# Substitutions in a minibinder against ribulose-phosphate 3-epimerase

A loop lysine, touched by two helices of the binder at once, marks this site on bacterial ribulose-phosphate 3-epimerase. Near it lie aromatic strand residues and several aspartates. All structures and binding outcomes described here are computed predictions, not measurements.

Target sequence: MYVAPSLLSANFLNLEKDIKEIHEAGADLLHIDVMDGYFVPNFTFGPCVLENICKISPIPLDVHLMVNDVSKFVEFFKPLKPKFISFHVEIEKHPIRICEDLKKNGIHPAIVLNPHTPVSNIEHLLEFVDMVLLMSVNPGFGGQKFLPLVYQKIRTLREMIDKKNLKVFIEVDGGINGLNAPDLDEAGADILVAGNYIFSSQDYKTAINSLKCEF

Starting minibinder, 69 residues: SRRAHEEELARVKNRLARRIREHPGRSAEIFAEINRAVNELLEKFADSPKMKRKATAARFELVDALPPN

The two are predicted to dock like this:
């Protein structure tokens, strides 16, 4: 199990310290929630902030676009060469074209499903992506309650991936903690995103290790 | 057995990591080798979902280690 701390829950007055501490604590990815105020009722990281994060981060970036204009925001962040850029299938009419452009630029393309969106909607996209992010909360704010409906979505998606012998990660974001992480691993998740659970803890290493499920 | 699968995955990773390191001008050829080797592992690991996930992770690690071009 890989762990991707969500920077949304970090101390914005000292991001560099928090990034270095979660790196030393064993974080695998740095999850960056980009919100435009239109797709979700919140507004977050712009390219100027991410440019500075890229200069100091020892952790590869996992950029999650919660935006109406996917093409425009891809152009903002593509020059920064994050490891992943993910975007919502509920809004993008031409997801295959976006994924091909990301691959040409050395970025792993990923697609995101809101809790209500069935996995069957992305059946024909799986060969074009390197990751699928399943939201276990509604996007836009941290600290929301985990939605157990995601367990069946993970199982269904894992079966679809395995049946086609595809090389696709399953990422899950929303309400994740040490209590549900083992069940998410059992269901077939590869990457867990956690914000408040990690950054509000007294020991980042203990919190991250509880999500890794390495028994 | 899972132990035998983990040992085979480790051998494949080490062989391809050495290929990448020793042949920086052959990224396109080695990319194809990575995908073929991982596809073979996915078939061998058909009854082990956790080993399939580890093989997928290995593919990404190896691909990301390739030099540009």
């Amino acid at each position: 199990m890989y762990v991707a701390p969500s920077l949304l829950s970090a101390n914005f007055l000292n991001l560099e310290k928090d990034i270095k501490e979660i790196h030393e604590a064993g974080a695998d990815l740095l999850h960056i929630d980009v919100m435009d105020g239109y797709f979700v009722p919140n507004f977050t990281f712009g390219p100027c902030v991410l440019e500075n994060i890229c200069k100091i981060s020892p952790i590869p970036l996992d950029v999650h676009l919660m935006v109406n204009d996917v093409s425009k925001f891809v152009e903002f962040f593509k020059p920064l060469k994050p490891k992943f850029i993910s975007f919502h299938v509920e809004i993008e009419k031409h997801p295959i074209r976006i994924c091909e452009d990301l691959k040409k630029n050395g970025i792993h393309p990923a697609i995101v499903l809101n809790p209500h969106t069935p996995v069957s909607n992305i059946e024909h996209l799986l060969e074009f992506v390197d990751m699928v992010l399943l939201m276990s909360v509604n996007p836009g704010f941290g600290g929301q309650k985990f939605l157990p409906l995601v367990y069946q979505k993970i199982r269904t998606l894992r079966e679809m991936i395995d049946k086609k012998n595809l090389k696709v990660f399953i990422e899950v974001d929303g309400g994740i903690n040490g209590l549900n992480a083992p069940d998410l691993d059992e269901a077939g998740a590869d990457i867990l995103v956690a914000g408040n659970y990690i950054f509000s803890s007294q020991d980042y290493k203990t919190a991250i290790n509880s999500l890794k499920c390495e028994f | 057995s899972r132990r035998a699968h983990e040992e085979e995955l480790a051998r494949v990773k080490n062989r391809l990591a050495r290929r990448i390191r020793e042949h920086p001008g052959r990224s396109a050829e080695i990319f194809a080798e990575i995908n073929r080797a991982v596809n073979e592992l996915l078939e061998k690991f058909a009854d082990s979902p956790k080993m399939k996930r580890k093989a997928t992770a290995a593919r990404f690690e190896l691909v990301d280690a390739l030099p540009p071009n």

Binder helix 2 meets that lysine, K167, and the target's N165. Helix 3 also reaches K167 and spans target Y2, H108, F169, D185 and D190. Each trial alters the incumbent, the best design so far, and is compared with it.

## The hydrophobic contacts and their surroundings

Trial 1, L42->I + K52->Q, is predicted to be very damaging. Binder L42 on helix 2 rests against target N165 and K167, and K52 on helix 3 against target D162. The variant cannot be placed reliably, and the effects of altered branching and lost charge are inseparable.

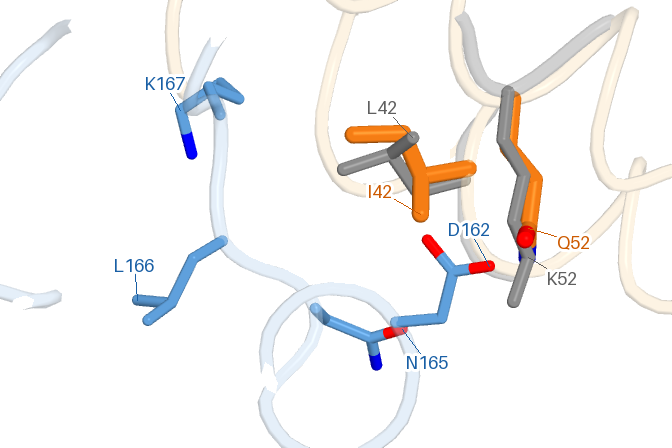
L42->I + K52->Q is overlaid on the earlier pose near target D162, N165 and K167, with old side chains gray, new ones orange and target residues blue. Each close-up shows one of several predicted models, with close polar atoms joined by dashes; a bond that most other predictions lack is treated as absent in the text.

In trial 2, R21->Q + T56->A makes binding far less likely, by the model. Binder R21 on helix 1 has no stable contact, whereas T56 lies against target K167, V168 and F169. No dependable pose remains. Lost threonine packing is the likelier cause, though it is not isolated.

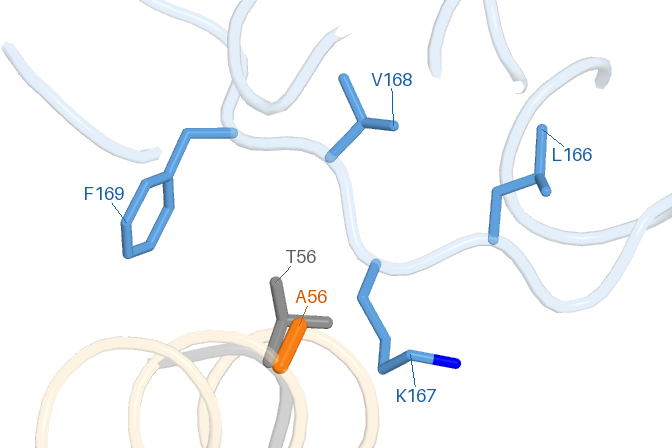
T56->A is overlaid on the earlier pose beside target K167, V168 and F169.

Trial 3, A57->D + F60->E, is expected to hurt greatly. Binder A57 touches target Y2 and F169, while F60 covers target H108, D130, K167 and F169. The variant's placement is uncertain, plausibly because burying carboxylates against aromatic rings is costly.

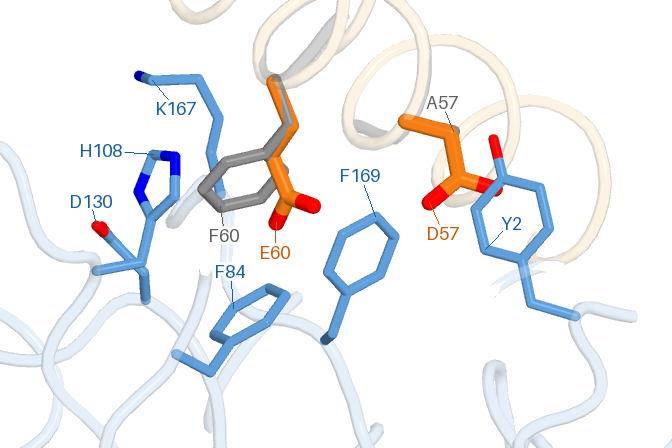
A57->D + F60->E is superimposed on the earlier pose by target Y2, H108 and F169.

With L42->Y + D64->P, trial 4 is predicted to bind much more weakly. Binder D64 forms a salt bridge with target K83 and a hydrogen bond with H108. Proline offers neither and may distort helix 3, while tyrosine may crowd the target loop that L42 touches. No reliable pose distinguishes these explanations.

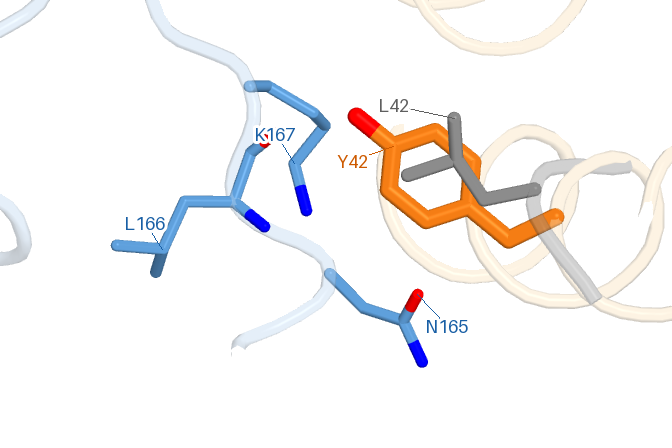
L42->Y is overlaid on the earlier pose beside target N165, L166 and K167.

## The charged surface and the target's C-terminus

In trial 5, R53->D alone is predicted to be severely damaging. This helix 3 arginine pairs with target D185 and D190 and hydrogen-bonds to the backbone of D185 and A189. Aspartate probably turns attraction into repulsion, and the variant finds no convincing pose. The starting design remains the incumbent.

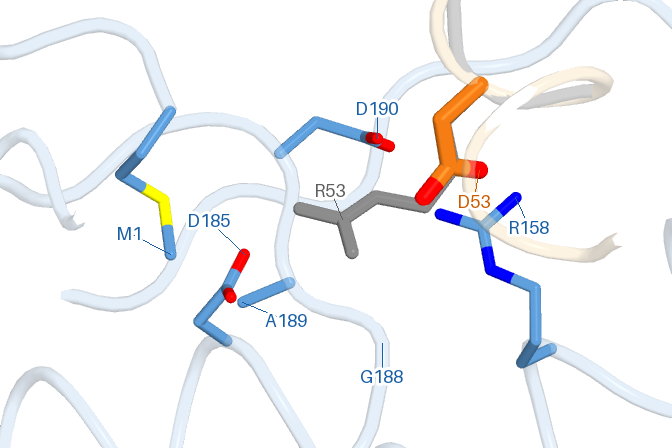
R53->D is superimposed on the earlier pose near target R158, D185 and D190.

Trial 6, N39->D, is predicted to bind far more tightly. On helix 2, a hydrogen bond to target K167 becomes a salt bridge, and binder R53 and K54 gain contact with target F215. Aspartate probably suits the lysine by adding opposite charge without extra bulk. D39 is carried forward.

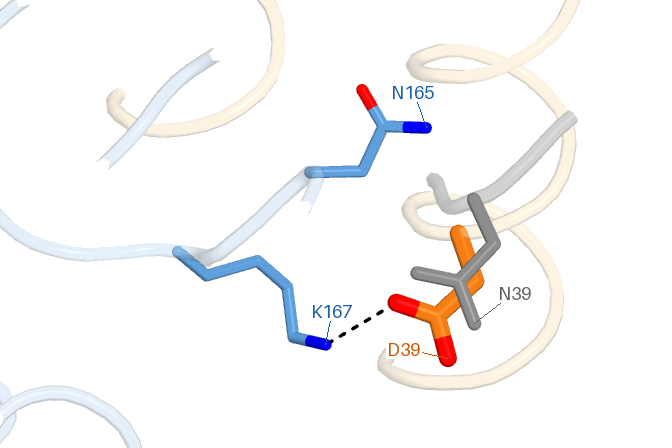
N39->D is shown with target N165 and K167.

E43->T + K54->M, in trial 7, is expected to hurt. Binder E43 hydrogen-bonds to target N165, which the shorter threonine only grazes. Methionine loses K54's packing and backbone hydrogen bond at target F215, and binder K52 also releases target D162 and N165. Either substitution could be responsible, and neither is kept.

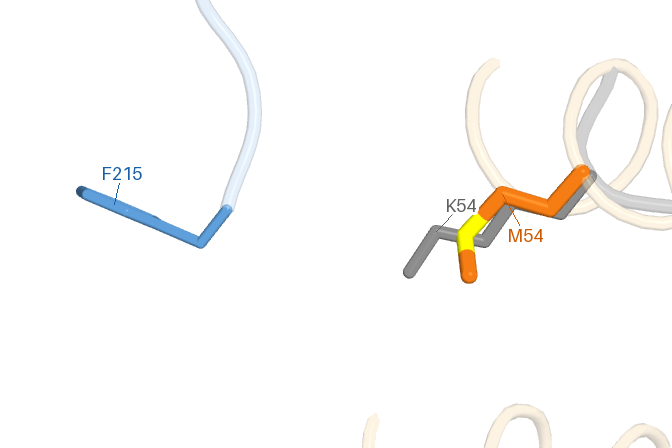
K54->M appears beside target F215.

Trial 8 tests K54->Y, which is less likely to bind, by the model. Tyrosine leaves target F215 and only brushes Y2. Binder R2 and K52 gain salt bridges, but these apparently do not offset the losses, which include the contacts of binder L42 and E43 with target N165.

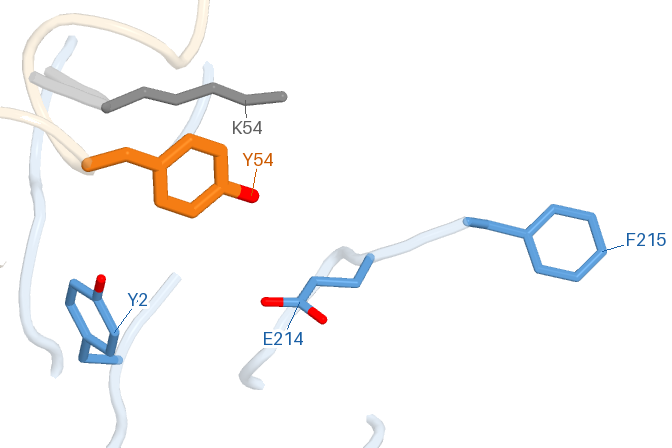
K54->Y is drawn with target Y2, E214 and F215.

In trial 9, R2->L + N35->E is predicted to be advantageous. Binder N35 scarcely reaches target K167, whereas the longer, charged glutamate forms a salt bridge. Leucine gives up R2's hydrogen bond to the backbone of target F215, and binder K50 loses its pairing with target D185. The new bridge plausibly explains the gain, although it is not tested alone. Both substitutions join the incumbent.

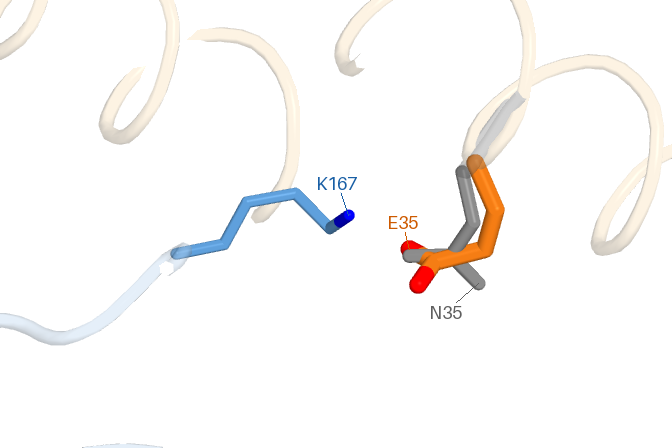
N35->E is shown next to target K167.

## The binding face of helix 3

Trial 10, K52->Y, is expected to hurt badly. The lysine hydrogen-bonds to target N165 and the D162 backbone. Tyrosine bonds instead to the backbone of target I161 and L166, and binder E43 loses its bond to N165. The new bonds seem a poor exchange for a flexible positive side chain beside an aspartate.

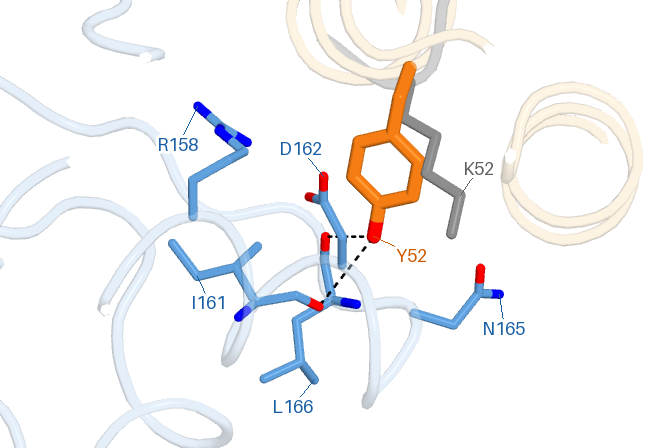
K52->Y appears among target I161, D162, N165 and L166.

F60->V leaves trial 11 far less likely to bind, by the model. In the incumbent, F60 touches target F84, H108, D130 and F169. Valine retains only H108 and F169, suggesting that it is too small for this surface. Binder E43 and K52 lose hydrogen bonds as well.

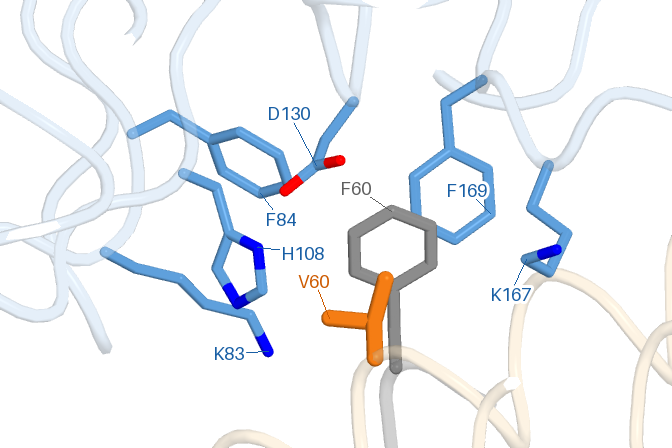
F60->V is drawn against target F84, H108, D130 and F169.

In trial 12, K52->V is predicted to weaken binding greatly. Valine hardly reaches target D162 and has no side-chain hydrogen-bond donor. With large tyrosine and small valine both disfavored, the position appears to need lysine's reach and charge together.

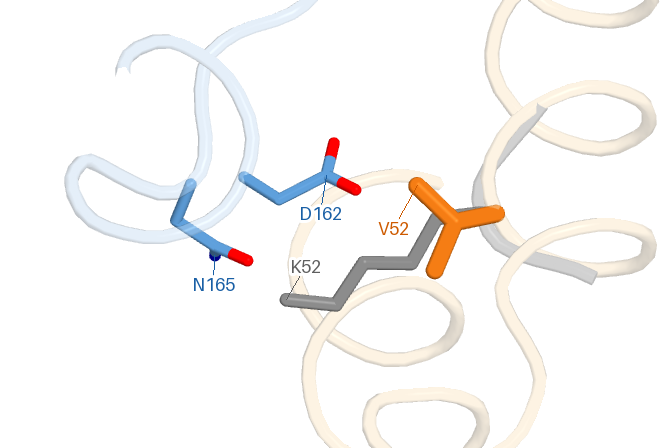
K52->V is shown with target D162 and N165.

Trial 13, F60->W, is predicted to be highly damaging. Tryptophan keeps target H108, D130 and F169 and loses only F84. The larger ring may fit awkwardly, but the contacts do not explain so large a penalty.

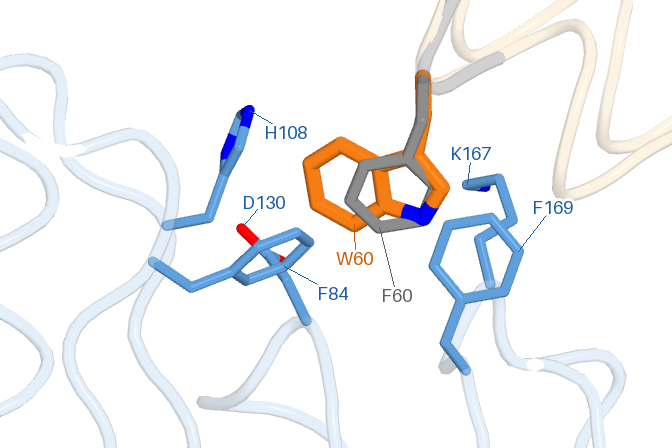
F60->W appears beside target F84, H108, D130 and F169.

R53->H, in trial 14, is expected to hurt. Histidine touches target F169 and hydrogen-bonds to D190, but arginine's salt bridges and backbone bonds disappear. A shorter, mostly neutral ring probably satisfies this acidic patch only in part.

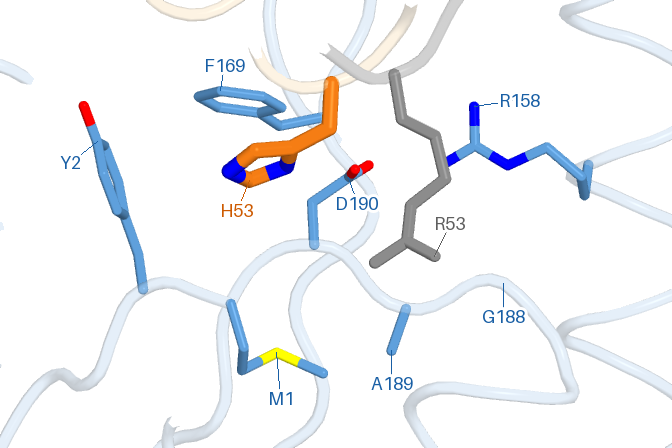
R53->H is drawn with target R158, F169 and D190.

Trial 15, P49->L, is predicted to bind more weakly. Proline only skims target D162, while leucine rests against target R158. Binder K52 trades its packing and backbone bond at D162 for a salt bridge, and binder E43 releases target N165. This rearrangement may outweigh the added contact.

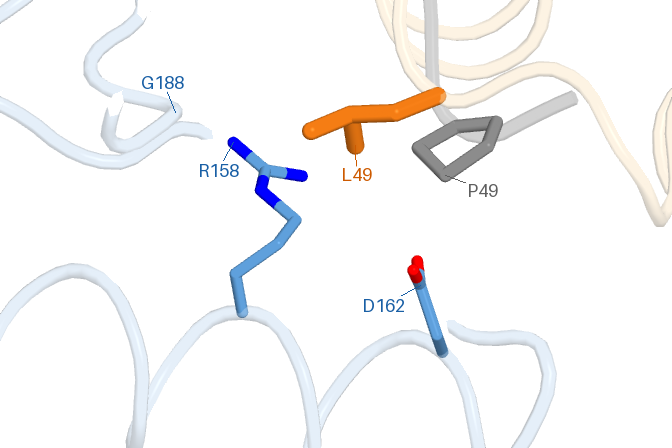
P49->L is shown near target R158, D162 and G188.

In trial 16, R53->Y makes binding much less likely, by the model. Tyrosine lies against target M1, Y2, F169 and D190 and bonds to the Y2 backbone, but forms no salt bridge. As with aspartate and histidine, losing the positive charge is a likely cause. The trial 9 design remains the incumbent.

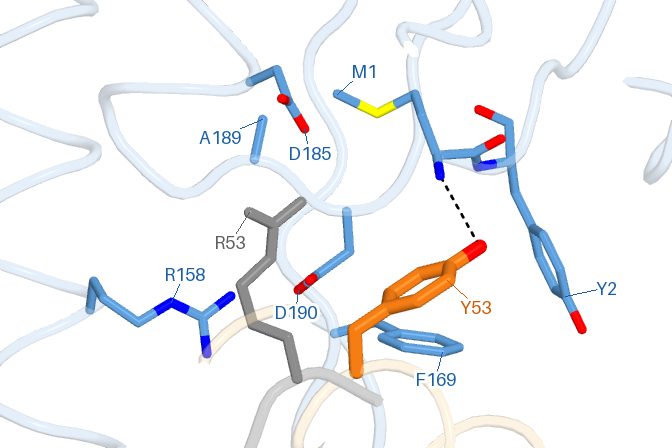
R53->Y appears among target M1, Y2, F169 and D190.

Trial 17, R59->Y, is expected to help. Tyrosine gives up a salt bridge with target D130 but stays against K167, while binder F60 exchanges target F84 for K167. That exchange also occurs in trials 10 and 12, so it is unlikely to suffice. A neutral ring may simply suit the target lysine better than another positive charge. Y59 is carried forward.

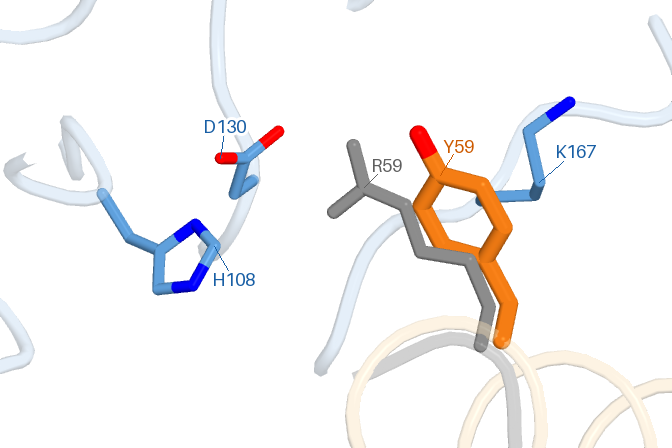
R59->Y is drawn with target H108, D130 and K167.

With A57->F + F60->N, trial 18 is predicted to bind far more weakly. Binder F57 still touches target Y2 and F169, but N60 keeps only target H108. The binder shifts, and its E35, V38 and D39 all lose target K167. Added bulk at 57, the missing ring at 60, or both could be responsible. Neither substitution is kept.

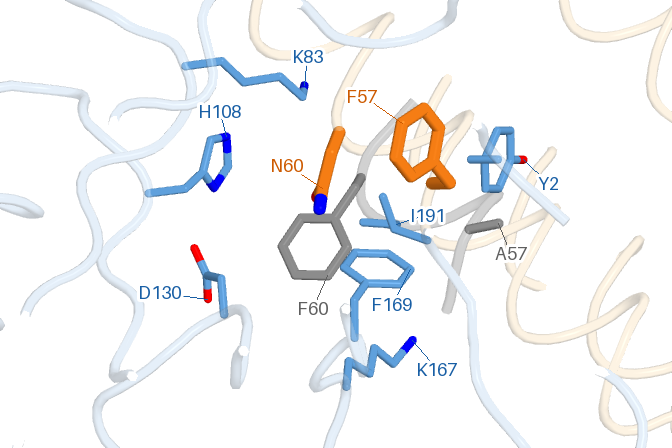
A57->F + F60->N is shown with target Y2, H108, K167 and F169.

## The whole interface

The best design overall comes from trial 17 and carries R2->L + N35->E + N39->D + R59->Y. It is predicted to bind far more tightly than the start, with a confidently modelled interface.

Final sequence: SLRAHEEELARVKNRLARRIREHPGRSAEIFAEIERAVDELLEKFADSPKMKRKATAAYFELVDALPPN

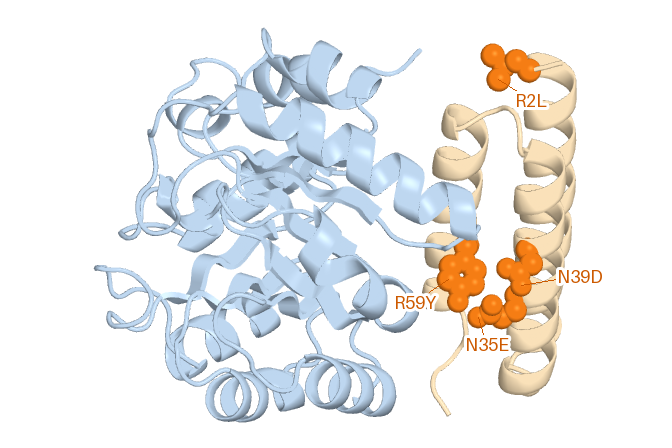
The final complex has the target in pale blue and the binder in pale orange, with side chains that differ from the start as orange spheres.

The predictions favor surrounding target K167 with acidic and neutral side chains. In the binder, this means aspartate at 39, probably glutamate at 35, and tyrosine rather than arginine at 59, alongside packing from V38, L42 and T56. On helix 3, they favor arginine at 53 for target D185 and D190, lysine at 52 for target D162 and N165, and phenylalanine at 60 over target H108 and F169. Binder P49 and K54 also fare better than their tested replacements. Support for L42, E43, T56, a small residue at 57 and D64 comes only from paired substitutions.

The predictions disfavor removing the positive charge at 52 or 53, shrinking or enlarging the side chain at 60, and placing acids against the target's aromatic surface. New contacts elsewhere are not expected to repay the loss of the established hydrogen bonds and salt bridges.